The target is a DUF3617 family protein from Pseudoduganella, or possibly one domain of it.

Target sequence: MLKCLLGAALTLAAMNASACTFSWHTYGENAIRNKLDDKIGAHVPDLYCKKFNKNHQIVIQFNAYTLNNMCVGHAIASIRKRGTETLQVNTRNAVVTDTNCRTSGGANELAAQASLNALDDLMSELDSWKVK

Starting nanobody, numbered sequentially along the chain: QVKLQQSGGGLVQPGGSLRLSCAASESISSIVRNGWYRQAPGNQRELVATITRNGRRYYADSVKGRFTISRDNAKNTVYLQMNNLEPGDTAVYYCNLQNRVAGFIAIAYWGQGTQVTVSS

Predicted starting complex, target first:
């Protein structure tokens, strides 16, 4: 039995490297979401599980773009109270570009990478958050 | 401009070991993550392993327990130690580096690719 197991059917892939089963929601293409399912748990620390997970949800918004010979992935990571669409003021952006990329699959990979980068930045700031 | 130079591939028998290296052309003060990808003929490029700025690691299920990613910041180099190699590991391996260049913006850099062939 894993620690902090909440609704195991919801986030089984997140359990491999996280101290808890956490709630998370995404806005954007499912192809990008699918790249995150088995990776996101490694980016959510014990502190999030202890302080925020009961009443909050991780939110990641992502977009992928192809521009001639360049791909761009963009993501915004934040937390919000469960059951609301109100985002907290503590958001983190990330952009990853690749000038040798021309495919939608490549751009989707960059958006997934940007998502994890934004989440890492967000999680690095947890001790300084004033969230109720 | 960061350039990534790969080395260490080659031909090896099943059960053998190889260590891939990926050296950056300059000191990278704002690394976001490093990664190793591979691509076999006729397949899409797949993620093999990543290591984040803070040292968190991810491995694809197919290599877990056999492969280890590591980073030496003093040498600007990331490594992939590959043990107990199988014919299914045959592919061109690409290293990847994301360097934060301004605020929340990172640029992805790729190495030139290194062939790994596992054959008796």
């Amino acid at each position: 039995m894993l620690k902090c197991l909440l609704g195991a059917a919801l986030t089984l892939a997140a359990m491999n490297a996280s101290a808890c089963t956490f709630s998370w929601h995404t806005y954007g293409e499912n192809a990008i979401r699918n790249k995150l399912d088995d990776k996101i748990g490694a980016h959510v620390p014990d502190l999030y599980c202890k302080k925020f997970n009961k009443n909050h949800q991780i939110v990641i918004q992502f977009n992928a773009y192809t521009l001639n010979n360049m791909c761009v992935g963009h993501a915004i990571a934040s937390i919000r109270k469960r059951g609301t669409e109100t985002l907290q003021v503590n958001t983190r952006n990330a952009v990853v570009t690749d000038t040798n990329c021309r495919t939608s699959g490549g751009a989707n990979e960059l958006a997934a990478q940007a998502s994890l980068n934004a989440l890492d930045d967000l999680m690095s700031e947890l001790d300084s958050w004033k969230v109720k | 401009q960061v350039k990534l130079q790969q080395s260490g591939g080659g031909l090896v028998q099943p059960g053998g070991s190889l260590r891939l290296s990926c050296a950056a052309s300059e000191s990278i003060s704002s690394i976001v993550r490093n990664g190793w990808y591979r691509q076999a003929p006729g397949n899409q490029r797949e993620l093999v392993a990543t290591i984040t700025r803070n040292g968190r690691r991810y491995y694809a299920d197919s290599v877990k327990g056999r492969f280890t990613i590591s980073r030496d910041n003093a040498k600007n180099t990331v490594y992939l130690q590959m043990n107990n190699l199988e014919p299914g590991d045959t592919a061109v391996y690409y290293c990847n580096l994301q360097n934060r260049v301004a605020g929340f913006i990172a640029i992805a850099y790729w190495g030139q690719g290194t062939q790994v062939t596992v054959s008796s």

All structures and outcomes here are computed, with each prediction scored at the binding interface, and none is measured.

The first variant changes the binder's asparagine 96 to serine and phenylalanine 104 to lysine, and it is a far poorer predicted binder than the start. Both sit in CDR3. Asn96 only grazes target Gln113, while Phe104 lies against the target strand at Asn93, Ala94 and Val95 and forms a backbone hydrogen bond with Val95. The variant cannot be placed reliably. A charge on that partly nonpolar patch may be the cause, but the two effects aren't separable.

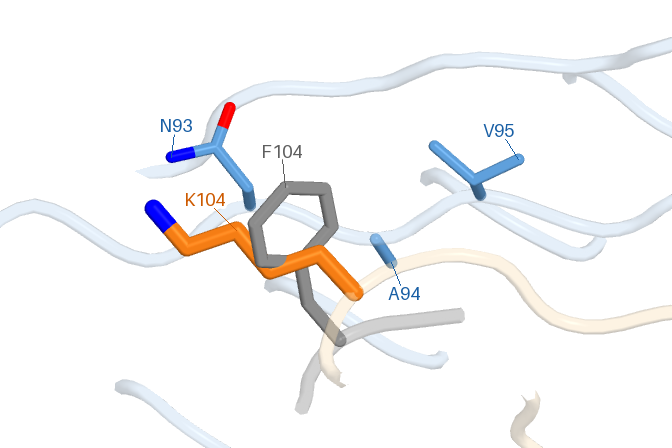
Phenylalanine 104 to lysine, overlaid on the earlier pose by target Asn93, Ala94 and Val95, with the old side chain gray, the new one orange and target residues blue. In every panel, a dashed line is a polar contact in that particular model; only those that persist from model to model count as bonds in the text.

Changing arginine 100 to threonine in CDR3 leaves predicted binding about the same. The arginine forms a salt bridge with target Asp121, and threonine makes no consistent contact, so that bridge appears to contribute little. The start remains the running best.

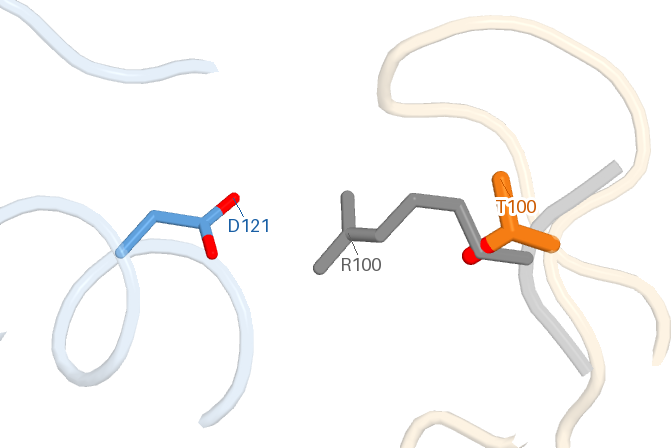
Arginine 100 to threonine, with target Asp121.

Next is arginine 56 to leucine in CDR2, which is superior by the score and becomes the running best. A salt bridge to target Asp120 gives way to contact with His43, on another helix. Exposed charge pairs compete with water, so covering that helix surface with leucine is plausibly worth more.

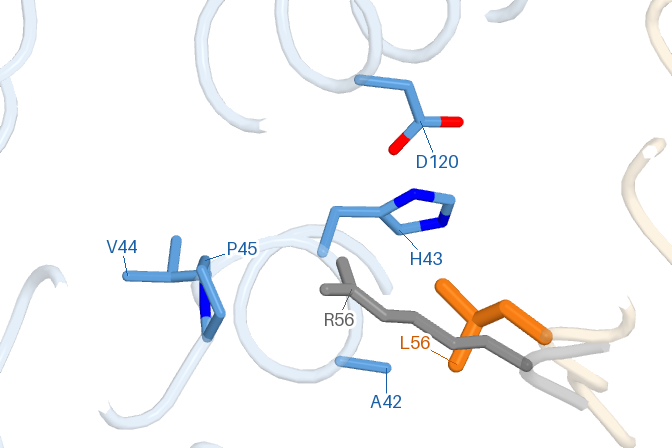
Arginine 56 to leucine, near target Ala42, His43 and Asp120.

Glutamine 98 to valine, in CDR3, is predicted to diminish binding sharply. Gln98 rests on target Val96 and hydrogen bonds to Gln113 and Asn117, spanning the strand and a helix. Valine is shorter and has no polar group to make those bonds, which probably explains why no dependable binding mode emerges.

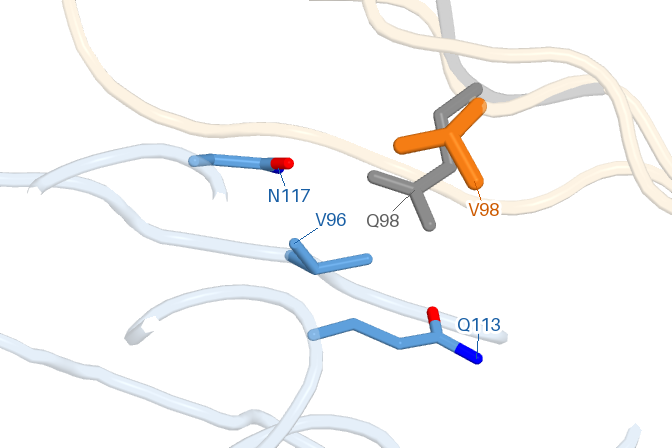
Glutamine 98 to valine, overlaid on the earlier pose with target Val96, Gln113 and Asn117.

A variant combining arginine 33 to threonine, phenylalanine 104 to tyrosine and alanine 106 to valine is far inferior by the score. In the running best, CDR1's Arg33 hydrogen bonds to target Asn117 and pairs with Asp120, while Phe104 and Ala106 bond to the target strand through their backbones, Ala106 at both Val95 and Thr97. The variant's placement is uncertain. Threonine's short reach, tyrosine's hydroxyl or valine's bulk could each be responsible.

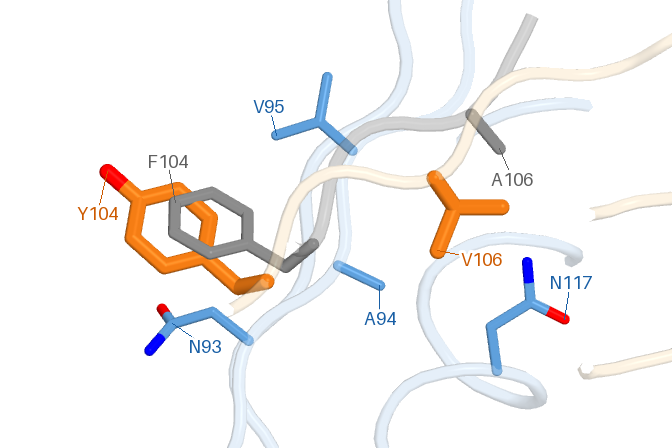
Phenylalanine 104 to tyrosine and alanine 106 to valine, beside target Asn93, Ala94, Val95 and Asn117.

Threonine 52 to histidine, glutamine 98 to threonine and phenylalanine 104 to aspartate together give a much poorer predicted binder. Thr52, in CDR2, only brushes target Asp120, but the other substitutions shorten the side chain reaching Gln113 and Asn117 and put a charge by Val95. No trustworthy complex results. The change at 98 could suffice, judging from valine there, though it isn't isolated.

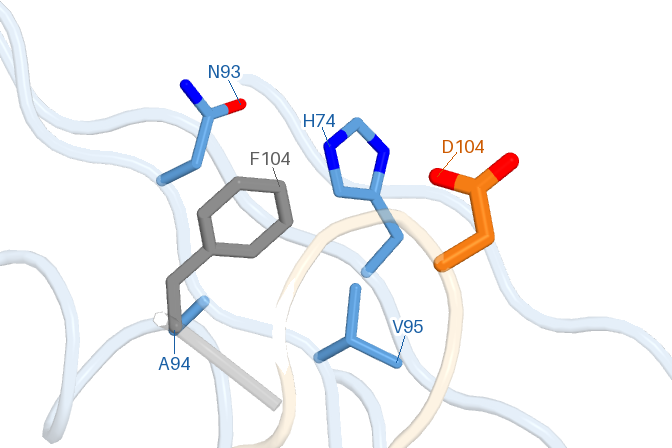
Phenylalanine 104 to aspartate, overlaid on the earlier pose near target His74, Asn93, Ala94 and Val95.

With isoleucine 105 to valine in CDR3, the score is essentially unchanged, and the running best stands. Either side chain sits against target Val95, so isoleucine's extra carbon seems dispensable.

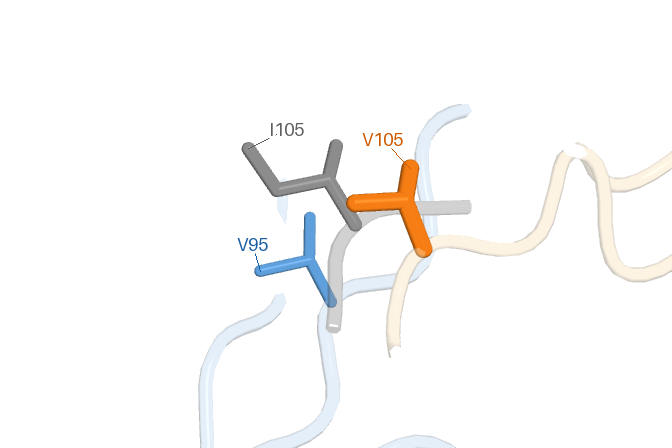
Isoleucine 105 to valine, against target Val95.

Pairing tyrosine 58 to glutamine with alanine 108 to proline is predicted to diminish binding greatly. Tyr58, in CDR2, leans on target Lys39, and CDR3's Ala108 makes a backbone hydrogen bond with Thr97 and touches Asp98. The variant finds no convincing position on the target. Proline lacks a backbone NH and tends to disrupt strand pairing, which makes it a suspect alongside the lost aromatic ring.

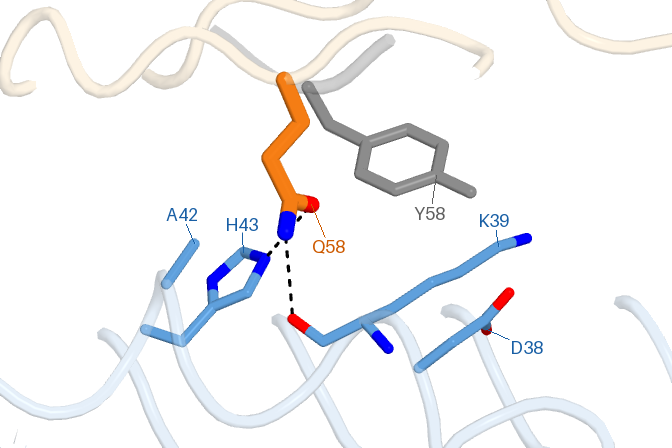
Tyrosine 58 to glutamine, among target Asp38, Lys39, Ala42 and His43.

The next variant carries phenylalanine 104 to methionine, isoleucine 105 to valine and alanine 108 to valine. It is far superior by the score, and all three carry forward in the running best. Met104 keeps the backbone bond to target Val95, though its packing narrows to Asn93, and Val105 only skims Val95. Val108 retains alanine's contacts with Thr97 and Asp98. Elsewhere, the binder's Tyr58 gains contact with target Asp38, while its Val32 eases away from Asn117.

These contacts don't account for so large a gain. Since valine at 105 was neutral alone, I would guess that flexible methionine, strand-favoring valine at 108, or the combination lets CDR3 settle better along the target strand.

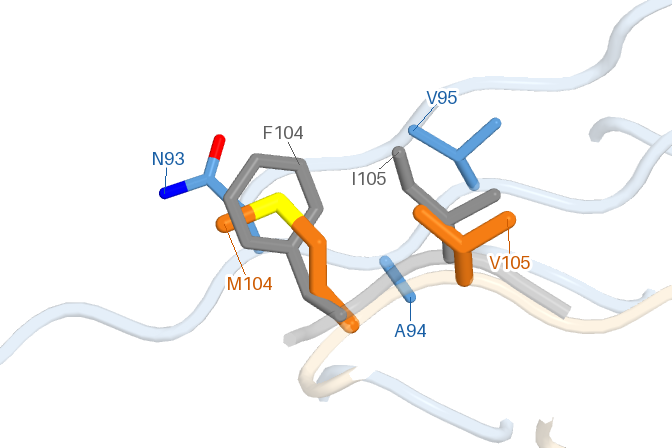
Phenylalanine 104 to methionine and isoleucine 105 to valine, along target Asn93, Ala94 and Val95.

Valine 105 to tryptophan makes a far poorer predicted binder. A light touch on target Val95 is replaced by a complex too uncertain to interpret. As isoleucine and valine both fit, the likely trouble is too little room for the large indole ring.

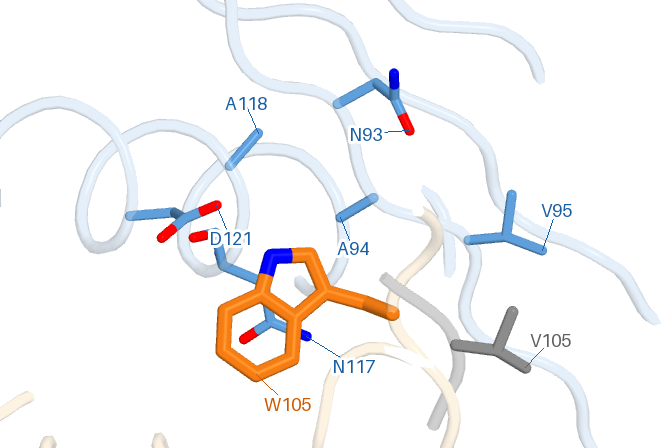
Valine 105 to tryptophan, near target Asn93 to Val95, Asn117, Ala118 and Asp121.

Tyrosine 58 to tryptophan plus valine 108 to arginine scores about level with the running best and isn't kept. Trp58 stays on target Lys39 but loses tyrosine's hydrogen bond and packing with Asp38. Arg108 preserves the backbone bond to Thr97 and adds salt bridges to Asp98 and Glu109, a hydrogen bond to Gln113 and contact with Leu110. Binder Val32 also returns to target Asn117. A gain at 108 may offset a loss at 58, or neither may matter much.

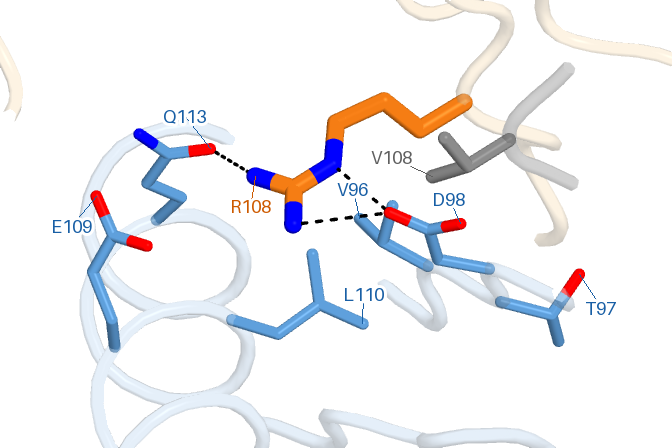
Valine 108 to arginine, with target Val96, Thr97, Asp98, Glu109, Leu110 and Gln113.

Substituting leucine 56 to threonine and tyrosine 58 to leucine is predicted to diminish binding by a wide margin. Leu56 covers target Ala42 and His43, whereas threonine hardly reaches Ala42. Leu58 touches Lys39 and Asn16 but gives up Asp38, having no hydroxyl to bond with it. CDR2's hold appears to loosen at both positions, in unknown proportions.

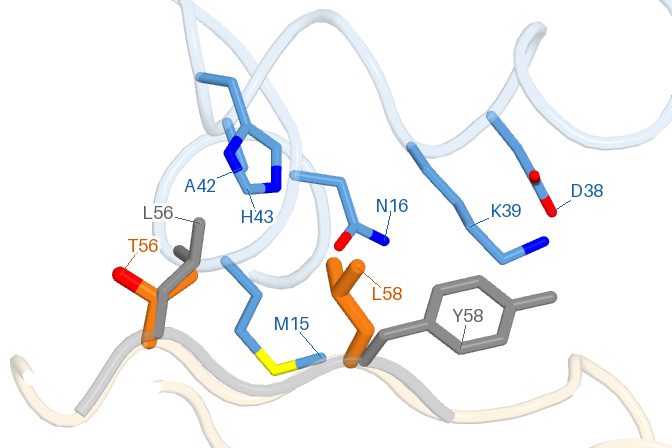
Tyrosine 58 to leucine and leucine 56 to threonine, near target Asn16, Asp38, Lys39, Ala42 and His43.

Tyrosine 58 to arginine with valine 108 to proline is heavily inferior by the score, and its docking is unreliable. Arginine might suit target Asp38, but it also brings positive charge near Lys39 and removes the ring that lay against both. Proline again threatens the backbone pairing with Thr97. Both proline variants also alter position 58, so the blame stays shared.

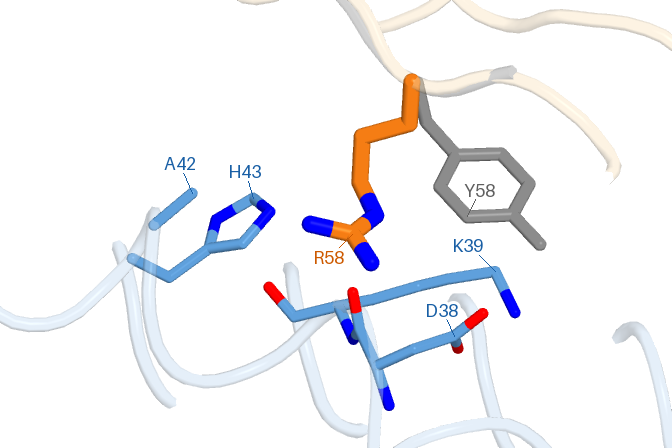
Tyrosine 58 to arginine, overlaid on the earlier pose by target Asp38, Lys39, Ala42 and His43.

Arginine 33 to glutamine together with glutamine 98 to histidine yields a much poorer predicted binder. Both original side chains hydrogen bond to target Asn117, and Gln98 also bonds to Gln113. The replacements are polar too, yet the prediction settles on no firm arrangement, suggesting that reach and geometry matter at one or both positions.

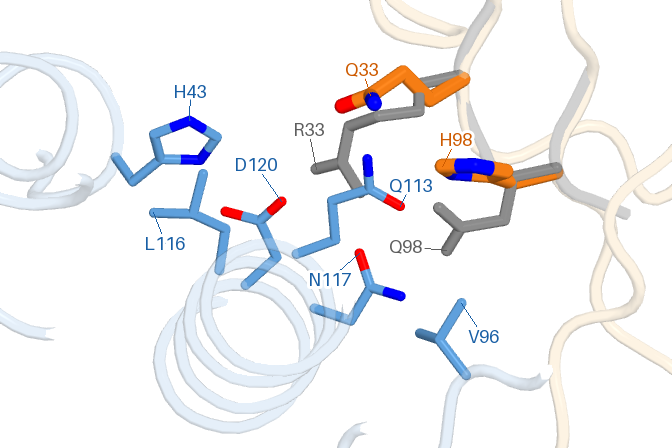
Glutamine 98 to histidine and arginine 33 to glutamine, overlaid on the earlier pose near target Val96, Gln113, Asn117 and Asp120.

Combining methionine 104 to glutamine with alanine 106 to threonine is predicted to diminish binding severely. The original residues pair with the target backbone at Val95 and Thr97, and the variant has no well-defined pose. Glutamine makes 104 polar, while threonine, like valine earlier, branches close to the backbone at 106. Either could unsettle the pairing.

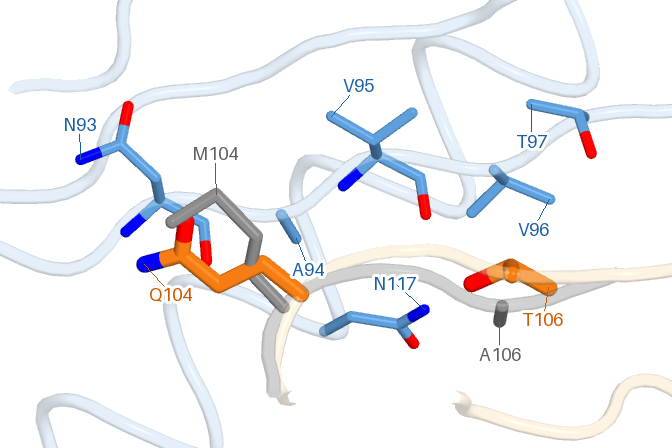
Alanine 106 to threonine and methionine 104 to glutamine, overlaid on the earlier pose along target Asn93 to Thr97 and Asn117.

For valine 32 to isoleucine in CDR1 plus glutamine 98 to tyrosine, the result is far inferior by the score, with no credible placement. Val32 has only marginal contact with target Asn117. The likelier cause is tyrosine, whose rigid ring would struggle to reproduce glutamine's bonds to Gln113 and Asn117, although this pair cannot prove it.

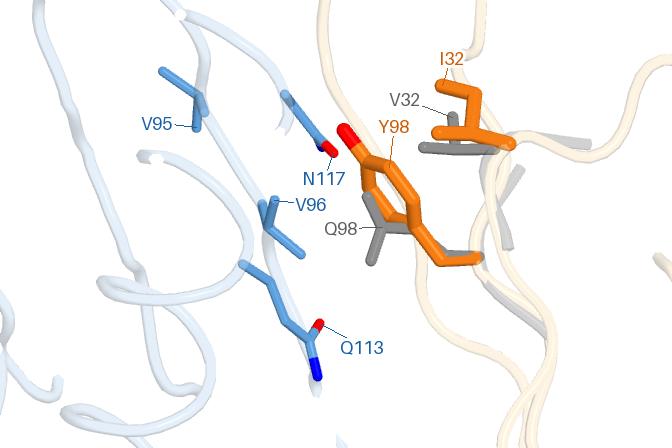
Glutamine 98 to tyrosine and valine 32 to isoleucine, overlaid on the earlier pose with target Val95, Val96, Gln113 and Asn117.

Alanine 106 to serine with isoleucine 107 to threonine, both in CDR3, is predicted to boost binding and becomes the running best. Ser106, still small and unbranched, keeps the backbone bonds to target Val95 and Thr97. Where Ile107 scarcely met Thr97, Thr107 hydrogen bonds to both its side chain and its backbone. Those new bonds are a plausible source of the gain, though neither substitution is tried alone.

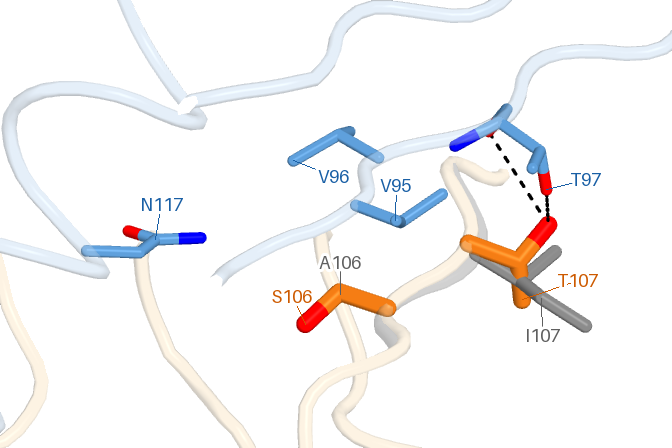
Alanine 106 to serine and isoleucine 107 to threonine, beside target Val95, Val96, Thr97 and Asn117.

That variant is the best overall, a far better predicted binder than the start, with a confidently modelled interface. It differs from the start by Leu56, Met104, Val105, Ser106, Thr107 and Val108.

Final sequence: QVKLQQSGGGLVQPGGSLRLSCAASESISSIVRNGWYRQAPGNQRELVATITRNGLRYYADSVKGRFTISRDNAKNTVYLQMNNLEPGDTAVYYCNLQNRVAGMVSTVYWGQGTQVTVSS

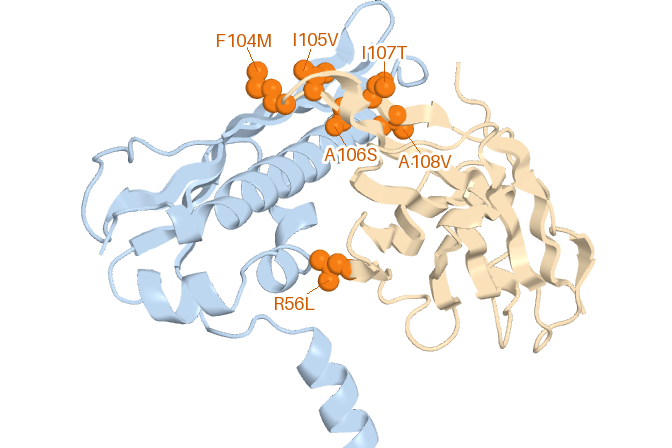
The whole final complex, with the target pale blue, the binder pale orange and side chains that differ from the start as orange spheres.

Against this target, the predictions favor a CDR3 that pairs backbone to backbone with the strand around Val95 and Thr97. The preferred pattern on the binder is a nonpolar residue such as methionine at 104, a modest aliphatic one at 105, a small unbranched one at 106, a hydroxyl at 107 and valine at 108, where arginine also seems tolerated. Most of these preferences are inferred from combined substitutions.

Toward the target's Gln113 and Asn117, the predictions favor keeping the binder's Gln98 and, less certainly, Arg33. Framework Tyr37 and Trp110, never varied, add hydrogen bonds to target Glu109 and Gln113 and to Asp98, respectively. In CDR2, leucine at 56 suits target Ala42 and His43, and an aromatic at 58 suits the Asp38 and Lys39 loop. Salt bridges from positions 56 and 100 look dispensable.

The clearest things to avoid are losing Gln98 and putting tryptophan-sized bulk at 105. Polar or charged residues at 104, branching at 106 and proline at 108 also look risky, though each appears only alongside other substitutions.